Biochemist: The target is a MafI family immunity protein from Actinomycetes, possibly just one domain of it: MSPEEYLGAVKAVAWEAADYLPAERLAEVHSLIDHGEPAEGLCSLAWAIVNEQVQVPAALINAIYEFTAEVIEDEFMPTDLRKFQLSDGGR

The starting nanobody, numbered sequentially along the chain, is: EVQLQASGGGLVQPGGSLRLSCAASGISLNFAGLSWYRQAPGKQREVVATISFLGILKYQDSVEGRFTISRDMAKNTVYLQMNSLKPEDTAVYFCNAIVFGLDELDYWGQGTQVTVSS

Here is the predicted structure of the unmutated complex.
Amino acid sequence: MSPEEYLGAVKAVAWEAADYLPAERLAEVHSLIDHGEPAEGLCSLAWAIVNEQVQVPAALINAIYEFTAEVIEDEFMPTDLRKFQLSDGGR
Amino acid sequence: EVQLQASGGGLVQPGGSLRLSCAASGISLNFAGLSWYRQAPGKQREVVATISFLGILKYQDSVEGRFTISRDMAKNTVYLQMNSLKPEDTAVYFCNAIVFGLDELDYWGQGTQVTVSS
């Protein structure tokens, strides 16, 4: 995946999160992505999901892990993100 | 030059089925959000079905359970399978692609007519 493709994918994930999280909680996510820290933006999104206790589709959680896996160390990611996966629509 | 080419419309009886296709050229749909819209005579264009970049499906309430959006990335094409068609589904159908990158780019196809009449 090229750097441009990676950035586009991360932006698409963050854009999709707007269906589940309020804009104020996504401001840091977008700021990090826009200032050259796309993986850190997705880490912030993972914490926003947990802190807001919102249910989100499995595809969104899968993408967060996929695009952070080789950049963000596990200790910085929430350990309970999967608890917020939608049981019916998350597939 | 970017083009979205919608096809598959036609005249069908109530209860019938149609499959719409929208082939993209000049862009890849791999990192795109894809939608079908429709516009009936005298009405505003409305979203019918969406498949997000992540593969998340959303449908207008009036078509859920009857219509299915899908994509084939090898053919760079998005589809709308329309079953159990009703006269109120009569409209021009349009495909739309939003492509993410440095800038967000929004592309529209030419419409295809669907007419449901007895």

Structural biologist: All structures and outcomes here are computed rather than measured, so real binding may differ.

Biochemist: Is the target predicted to be bound less tightly after changing the nanobody's phenylalanine 100 to histidine?

Structural biologist: No, about as tightly, by prediction. Either ring at this CDR3 position lies against the target's Gly8, Ala12 and Trp15, which may explain the tolerance, though binder Ile56 loses touch with target Ala59. The starting design remains the running best.

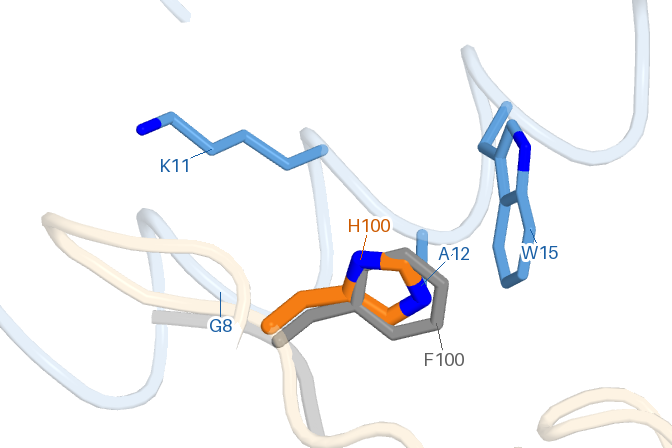
Phenylalanine 100 to histidine, with the old side chain gray, the new one orange, and target Gly8, Lys11, Ala12 and Trp15 blue. Here and below, any dashes link polar atoms that lie close in one sampled model; the text counts only contacts that most of the models share.

Biochemist: Any computed binding penalty from phenylalanine 31 to tyrosine with phenylalanine 100 to valine?

Structural biologist: Yes, a large predicted penalty, with no reliable placement of the nanobody. Phe31 in CDR1 normally rests on the target's Met1 and Glu5. Valine may be too short to cover target Trp15, but either edit could be responsible.

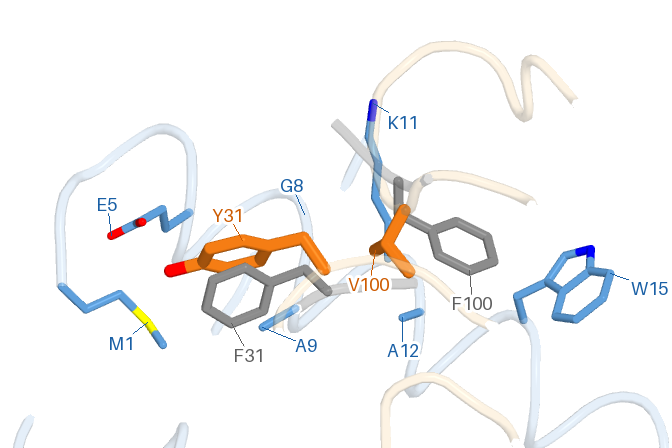
Tyrosine 31 and valine 100, laid onto the earlier pose near target Met1, Glu5, Ala12 and Trp15.

Biochemist: Is glycine 33 to threonine with phenylalanine 53 to tyrosine a gain, a loss or neutral?

Structural biologist: A predicted gain. In CDR1, Thr33 grazes the target's Trp15, where glycine made no lasting contact. In CDR2, Tyr53 covers target Ala9 and Ala12 just as phenylalanine did. Such small contact changes don't explain the gain, but both edits enter the running best.

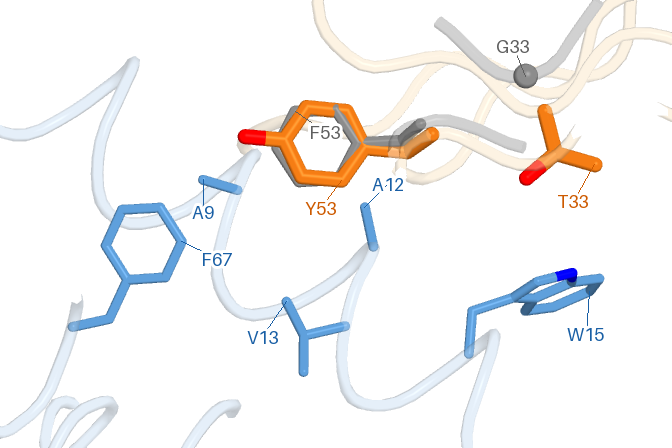
Glycine 33 to threonine and phenylalanine 53 to tyrosine, near target Ala9, Ala12 and Trp15.

Biochemist: Is weaker binding predicted for lysine 58 to tyrosine with glutamate 104 to histidine?

Structural biologist: Yes, much weaker binding is predicted, and the binding mode becomes uncertain. In the running best, Lys58 forms a salt bridge with the target's Asp19, and Glu104 with its Lys11. Removing both charges together may be the problem.

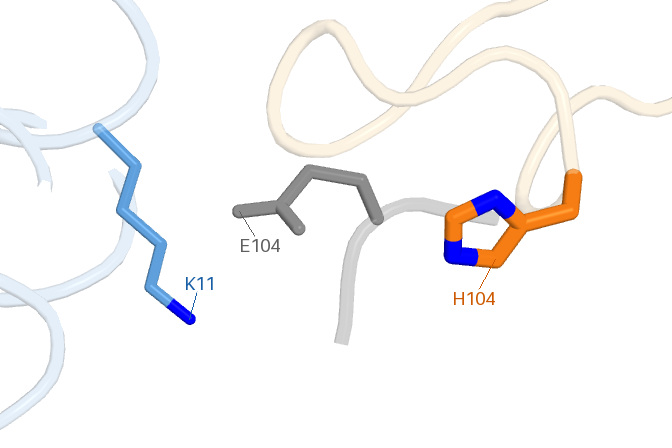
Glutamate 104 to histidine, laid onto the earlier pose beside target Lys11.

Biochemist: Is the target expected to be held less tightly after glycine 101 to asparagine?

Structural biologist: Yes, less tightly in the model. The backbone of Gly101 hydrogen-bonds to the target's Lys11, whereas asparagine only brushes target Glu4. Binder Glu104 also loses its salt bridge, and Phe31 leaves target Ala9. CDR3 may need glycine's flexibility to approach this helix.

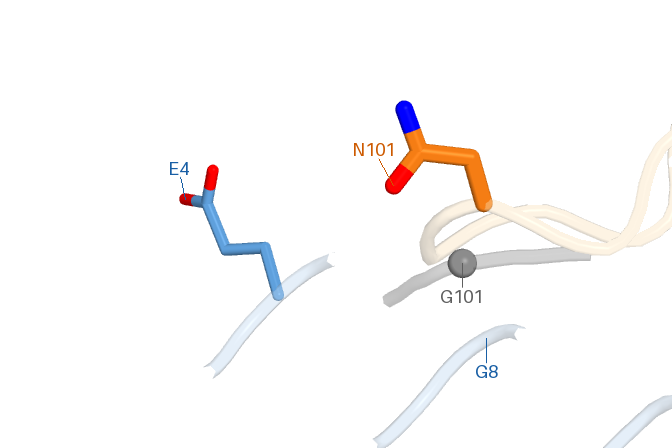
Glycine 101 to asparagine, near target Glu4 and Gly8.

Biochemist: Does leucine 54 to tyrosine carry a penalty?

Structural biologist: Yes, a penalty is predicted. Leu54 in CDR2 nestles against the target's Glu16, Ala59, Leu60 and Ala63. Tyrosine keeps Ala63 but shifts toward target Ala12, Val13 and Phe67, hydrogen-bonding to the backbone of Ala9. Although new contacts appear nearby, binder Ser52 loses its hydrogen bond to Glu16 and Glu104 its salt bridge. The larger ring seems to disturb the wider fit.

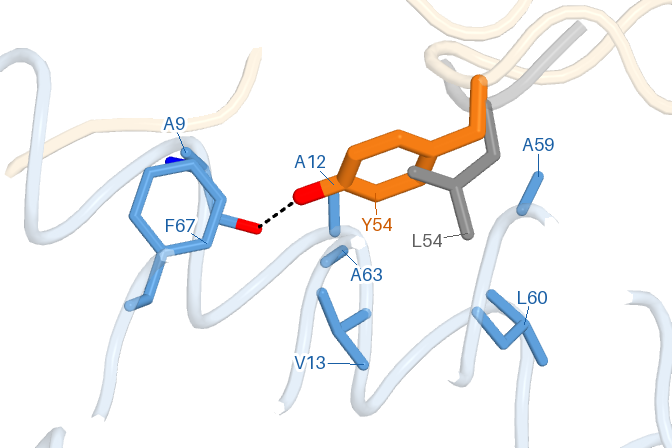
Leucine 54 to tyrosine, among target Ala9, Val13, Leu60, Ala63 and Phe67.

Biochemist: How would you label serine 52 to aspartate with leucine 54 to serine?

Structural biologist: A large predicted loss, with no dependable pose. Aspartate puts a negative charge where Ser52 hydrogen-bonded to the target's acidic Glu16, while serine gives up leucine's hydrophobic bulk. Either could be costly.

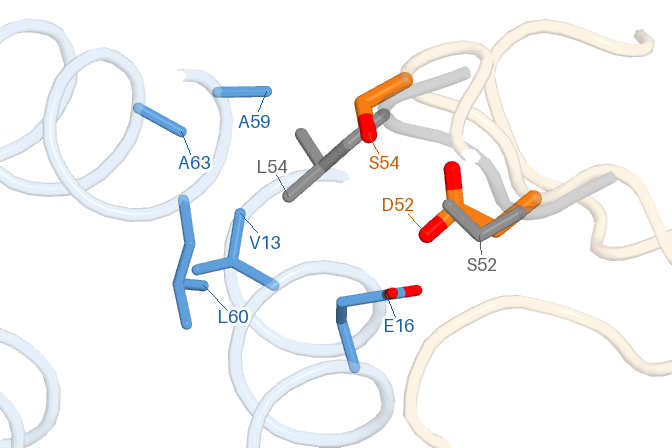
Serine 52 to aspartate and leucine 54 to serine, laid onto the earlier pose near target Glu16, Leu60 and Ala63.

Biochemist: Is the leucine 54 to arginine variant expected to bind less well than the running best?

Structural biologist: Yes, far less well, by prediction, and the complex is poorly defined. Although the target's Glu16 is close, Leu54 otherwise touches its nonpolar Ala59, Leu60 and Ala63, probably a poor home for a long, charged side chain.

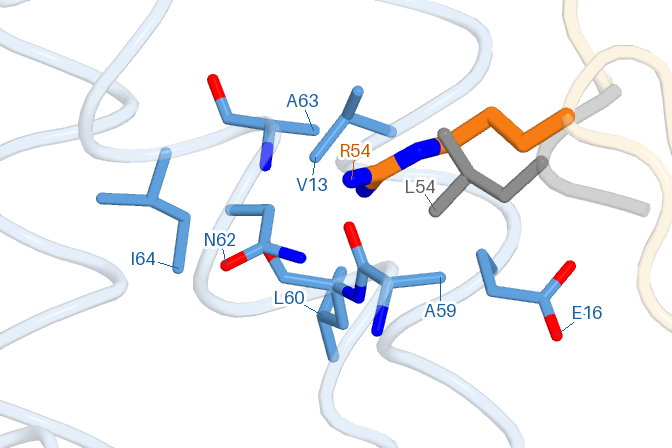
Leucine 54 to arginine, laid onto the earlier pose among target Glu16, Ala59, Leu60 and Ala63.

Biochemist: Will the modelled grip loosen after phenylalanine 31 to glutamate with leucine 54 to tyrosine?

Structural biologist: Yes, greatly, in a prediction that finds no convincing arrangement. Tyr54 alone costs less, so Glu31 appears to add damage. It replaces a ring resting on the target's Glu5 and Ala9 with a charge that Glu5 may repel.

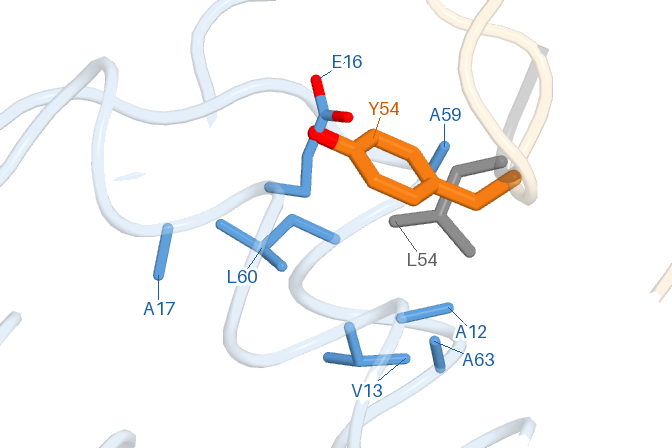
Leucine 54 to tyrosine, laid onto the earlier pose near target Val13, Glu16, Leu60 and Ala63.

Biochemist: Any cost to changing tyrosine 53 to valine?

Structural biologist: Yes, a predicted cost. Valine still touches the target's Ala12 but no longer reaches Ala9, and binder Lys58 packs less against target Asp19. Small alanines leave the helix surface open, and a ring presumably covers it better.

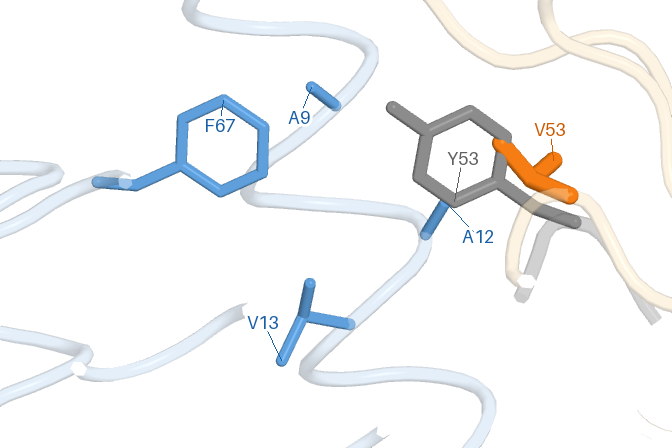
Tyrosine 53 to valine, near target Ala9, Ala12, Val13 and Phe67.

Biochemist: Gain, loss or neutral for aspartate 103 to glutamate with glutamate 104 to isoleucine?

Structural biologist: A computed gain. Position 103 only skims the target's Lys11 either way. Ile104 trades the salt bridge for packing against Lys11 and target Trp15. Binder Leu102 also reaches target Glu4, while Phe31 slips off Ala9. Covering lysine's hydrocarbon stem and the tryptophan ring may be worth more than an exposed charge pair, though neither edit is seen alone. Both join the running best.

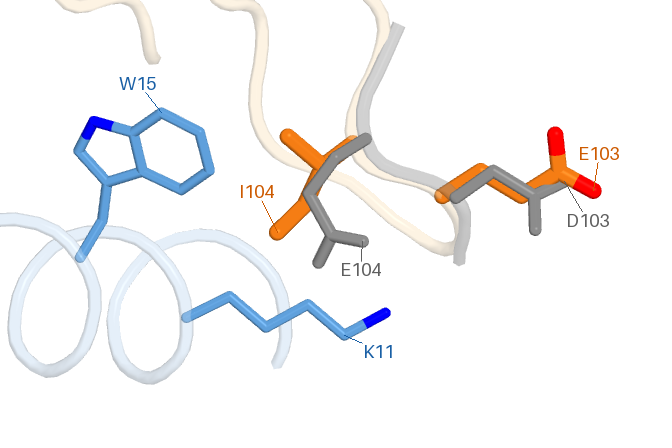
Aspartate 103 to glutamate and glutamate 104 to isoleucine, beside target Lys11 and Trp15.

Biochemist: Would one expect isoleucine 56 to threonine to bind less well?

Structural biologist: No, better binding is expected. Ile56 in CDR2 leans on the target's Glu16, Pro57 and Ala59. Threonine instead hydrogen-bonds to Glu16, and binder Phe31 picks up target Met1 and Ala9. A small hydroxyl-bearing side chain probably suits the carboxylate better than pure hydrocarbon does. This becomes the running best.

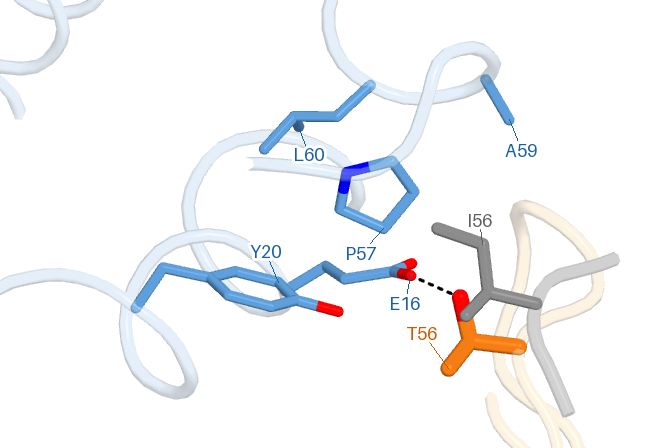
Isoleucine 56 to threonine, near target Glu16, Pro57 and Ala59.

Biochemist: Is the target predicted to be bound less tightly after leucine 54 to phenylalanine with phenylalanine 100 to tyrosine?

Structural biologist: Yes, far less tightly by prediction, without a trustworthy pose. In the running best, Leu54 fits among the target's Val13, Glu16, Ala59, Leu60 and Ala63, and Phe100 along its Gly8, Lys11, Ala12 and Trp15. A ring at 54 may crowd the site, as tyrosine seems to, but the hydroxyl at 100 could also contribute.

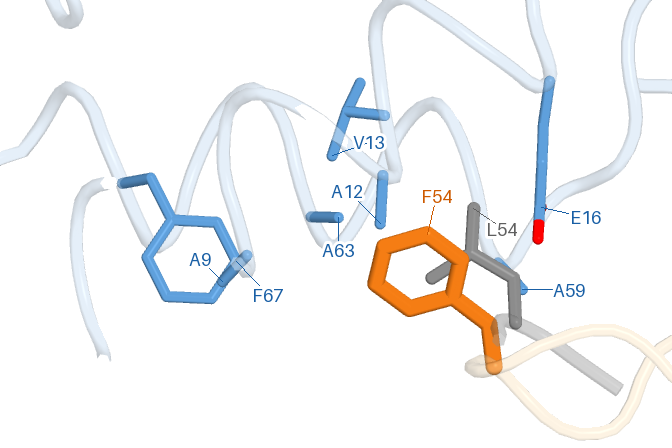
Leucine 54 to phenylalanine, among target Val13, Glu16, Ala59 and Ala63.

Biochemist: Any penalty from threonine 56 to arginine with leucine 102 to tryptophan?

Structural biologist: Yes, a heavy predicted one. Arg56 replaces threonine's hydrogen bond with salt bridges to the target's Glu16 and Asp19, and also contacts its Tyr20 and Pro57. Trp102 keeps the backbone bond to target Lys11 while moving from Glu4 to Leu7. These contacts look favorable and don't explain the result.

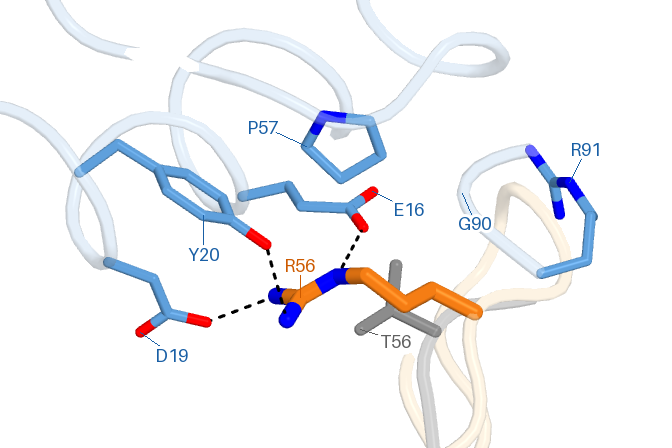
Threonine 56 to arginine, near target Glu16, Asp19, Tyr20 and Pro57.

Biochemist: Which label fits phenylalanine 31 to alanine with phenylalanine 100 to tyrosine?

Structural biologist: Loss, and a large one in the model. Ala31 gives up the contacts with the target's Met1, Glu5 and Ala9, while Tyr100 keeps the same partners as phenylalanine. That suggests the missing ring matters, though a cost from the hydroxyl can't be excluded.

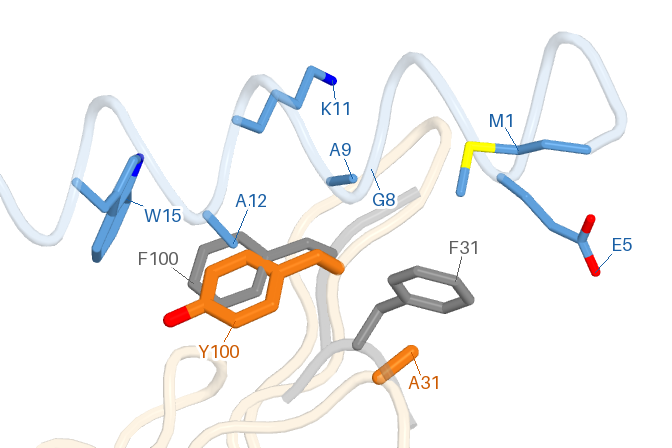
Phenylalanine 31 to alanine and phenylalanine 100 to tyrosine, along target Met1, Glu5, Ala9 and Trp15.

Biochemist: Is weaker binding expected from serine 52 to tyrosine with phenylalanine 100 to leucine?

Structural biologist: Yes, much weaker binding is expected. Tyr52 swaps the hydrogen bond to the target's Glu16 for one to Asp19 and presses against Trp15 and Glu16. Leu100 misses target Gly8. Binder Thr33 and Thr56 gain some packing, but Leu54 loses target Glu16 and Leu60, and Leu102 loses Glu4. Both loops seem less well seated.

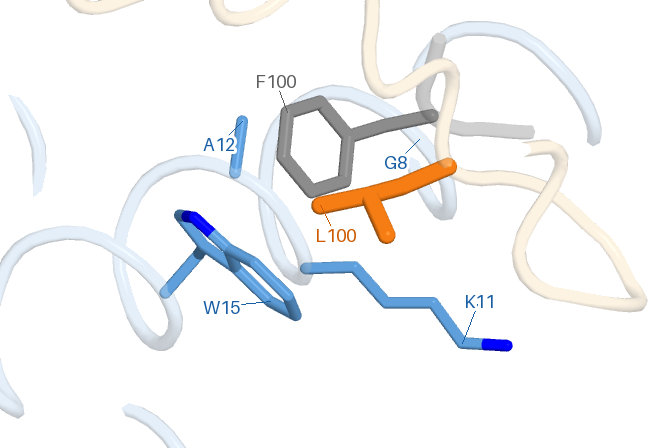
Phenylalanine 100 to leucine, against target Gly8, Lys11, Ala12 and Trp15.

Biochemist: Will predicted binding loosen after isoleucine 98 to arginine with phenylalanine 100 to aspartate?

Structural biologist: Yes, the model predicts a sharp drop and cannot settle on a placement. Both original CDR3 side chains lie against the target's Trp15, and charges probably make poor substitutes on that largely nonpolar surface.

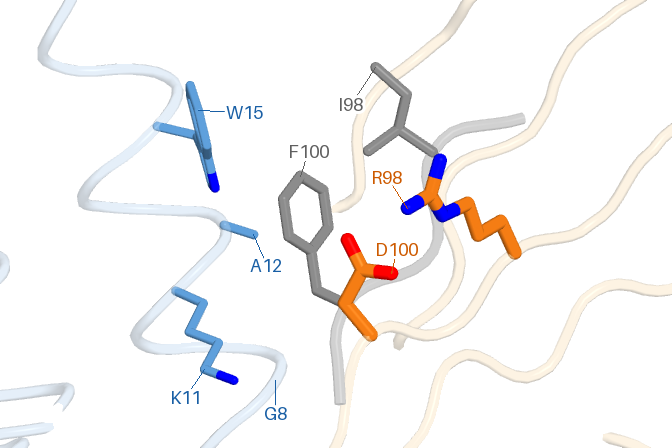
Isoleucine 98 to arginine and phenylalanine 100 to aspartate, near target Lys11, Ala12 and Trp15.

Biochemist: Is there a penalty for isoleucine 98 to phenylalanine with phenylalanine 100 to asparagine?

Structural biologist: Yes, a severe predicted penalty, with the pose again in doubt. A ring at 98 apparently cannot replace the one at 100 beside the target's Trp15, and it may itself be too bulky.

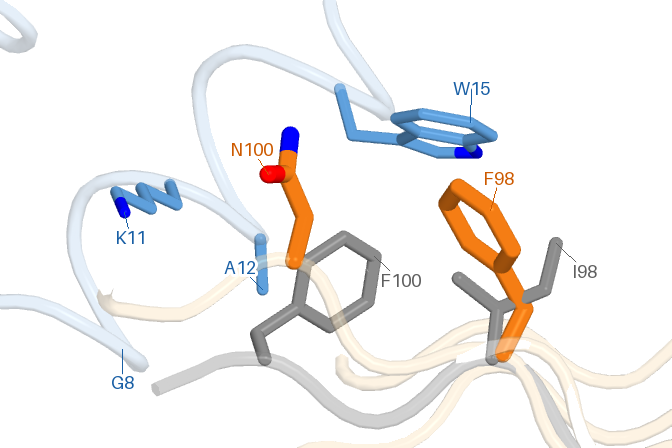
Isoleucine 98 to phenylalanine and phenylalanine 100 to asparagine, laid onto the earlier pose near target Ala12 and Trp15.

Biochemist: Is serine 52 to lysine with tyrosine 53 to methionine a gain, a loss or neutral?

Structural biologist: A predicted loss. Lys52 packs against the target's Glu16 instead of hydrogen-bonding to it, and forms a salt bridge with Asp19. Met53 still covers target Ala9 and Ala12, and the binder backbone at 53 and 54 now bonds to Glu16. However, Thr56 loses its bond to Glu16, and Ile104 leaves target Lys11. The new contacts apparently don't compensate.

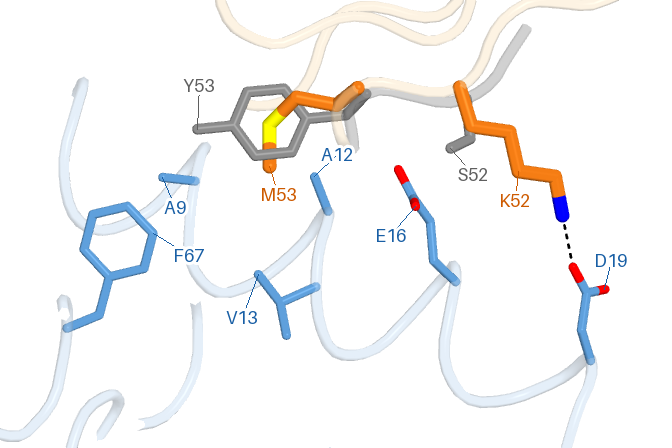
Serine 52 to lysine and tyrosine 53 to methionine, near target Ala9, Ala12, Glu16 and Asp19.

Biochemist: Which design is best overall?

Structural biologist: The one carrying Thr33, Tyr53, Thr56, Glu103 and Ile104. It is predicted to bind far better than the start, with a confidently modelled interface. Its sequence is: EVQLQASGGGLVQPGGSLRLSCAASGISLNFATLSWYRQAPGKQREVVATISYLGTLKYQDSVEGRFTISRDMAKNTVYLQMNSLKPEDTAVYFCNAIVFGLEILDYWGQGTQVTVSS

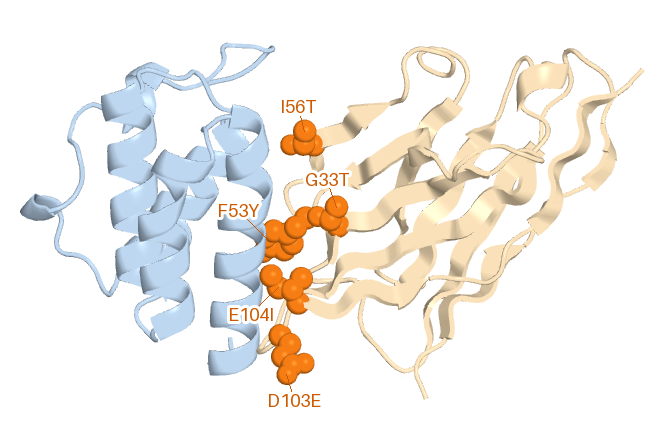
The final complex, with the target pale blue, the binder pale orange, and side chains differing from the start as orange spheres.

Biochemist: What does this target want from a binder?

Structural biologist: The predictions favor nonpolar cover along the target's first helix. The binder's Phe31 lies over Met1, Glu5 and Ala9, Tyr53 over Ala9 and Ala12, and Phe100 over Gly8, Lys11, Ala12 and Trp15, where histidine also serves. Aliphatic side chains at binder positions 98 and 104 flank Trp15, while the backbone of Gly101 and Leu102 bonds to Lys11. Leucine suits position 54, between the target's Val13 and its Ala59, Leu60 and Ala63.

At the acidic edge, they favor the binder's small hydroxyls, Ser52 and Thr56, for target Glu16, and Lys58 for target Asp19. They argue against rings or charge at 54, valine at 53 and asparagine at 101. With less certainty, since those edits come in pairs, they also discourage removing the rings at 31 and 100, placing acids near the target's glutamates, and enlarging 52 or 56, even when that adds salt bridges.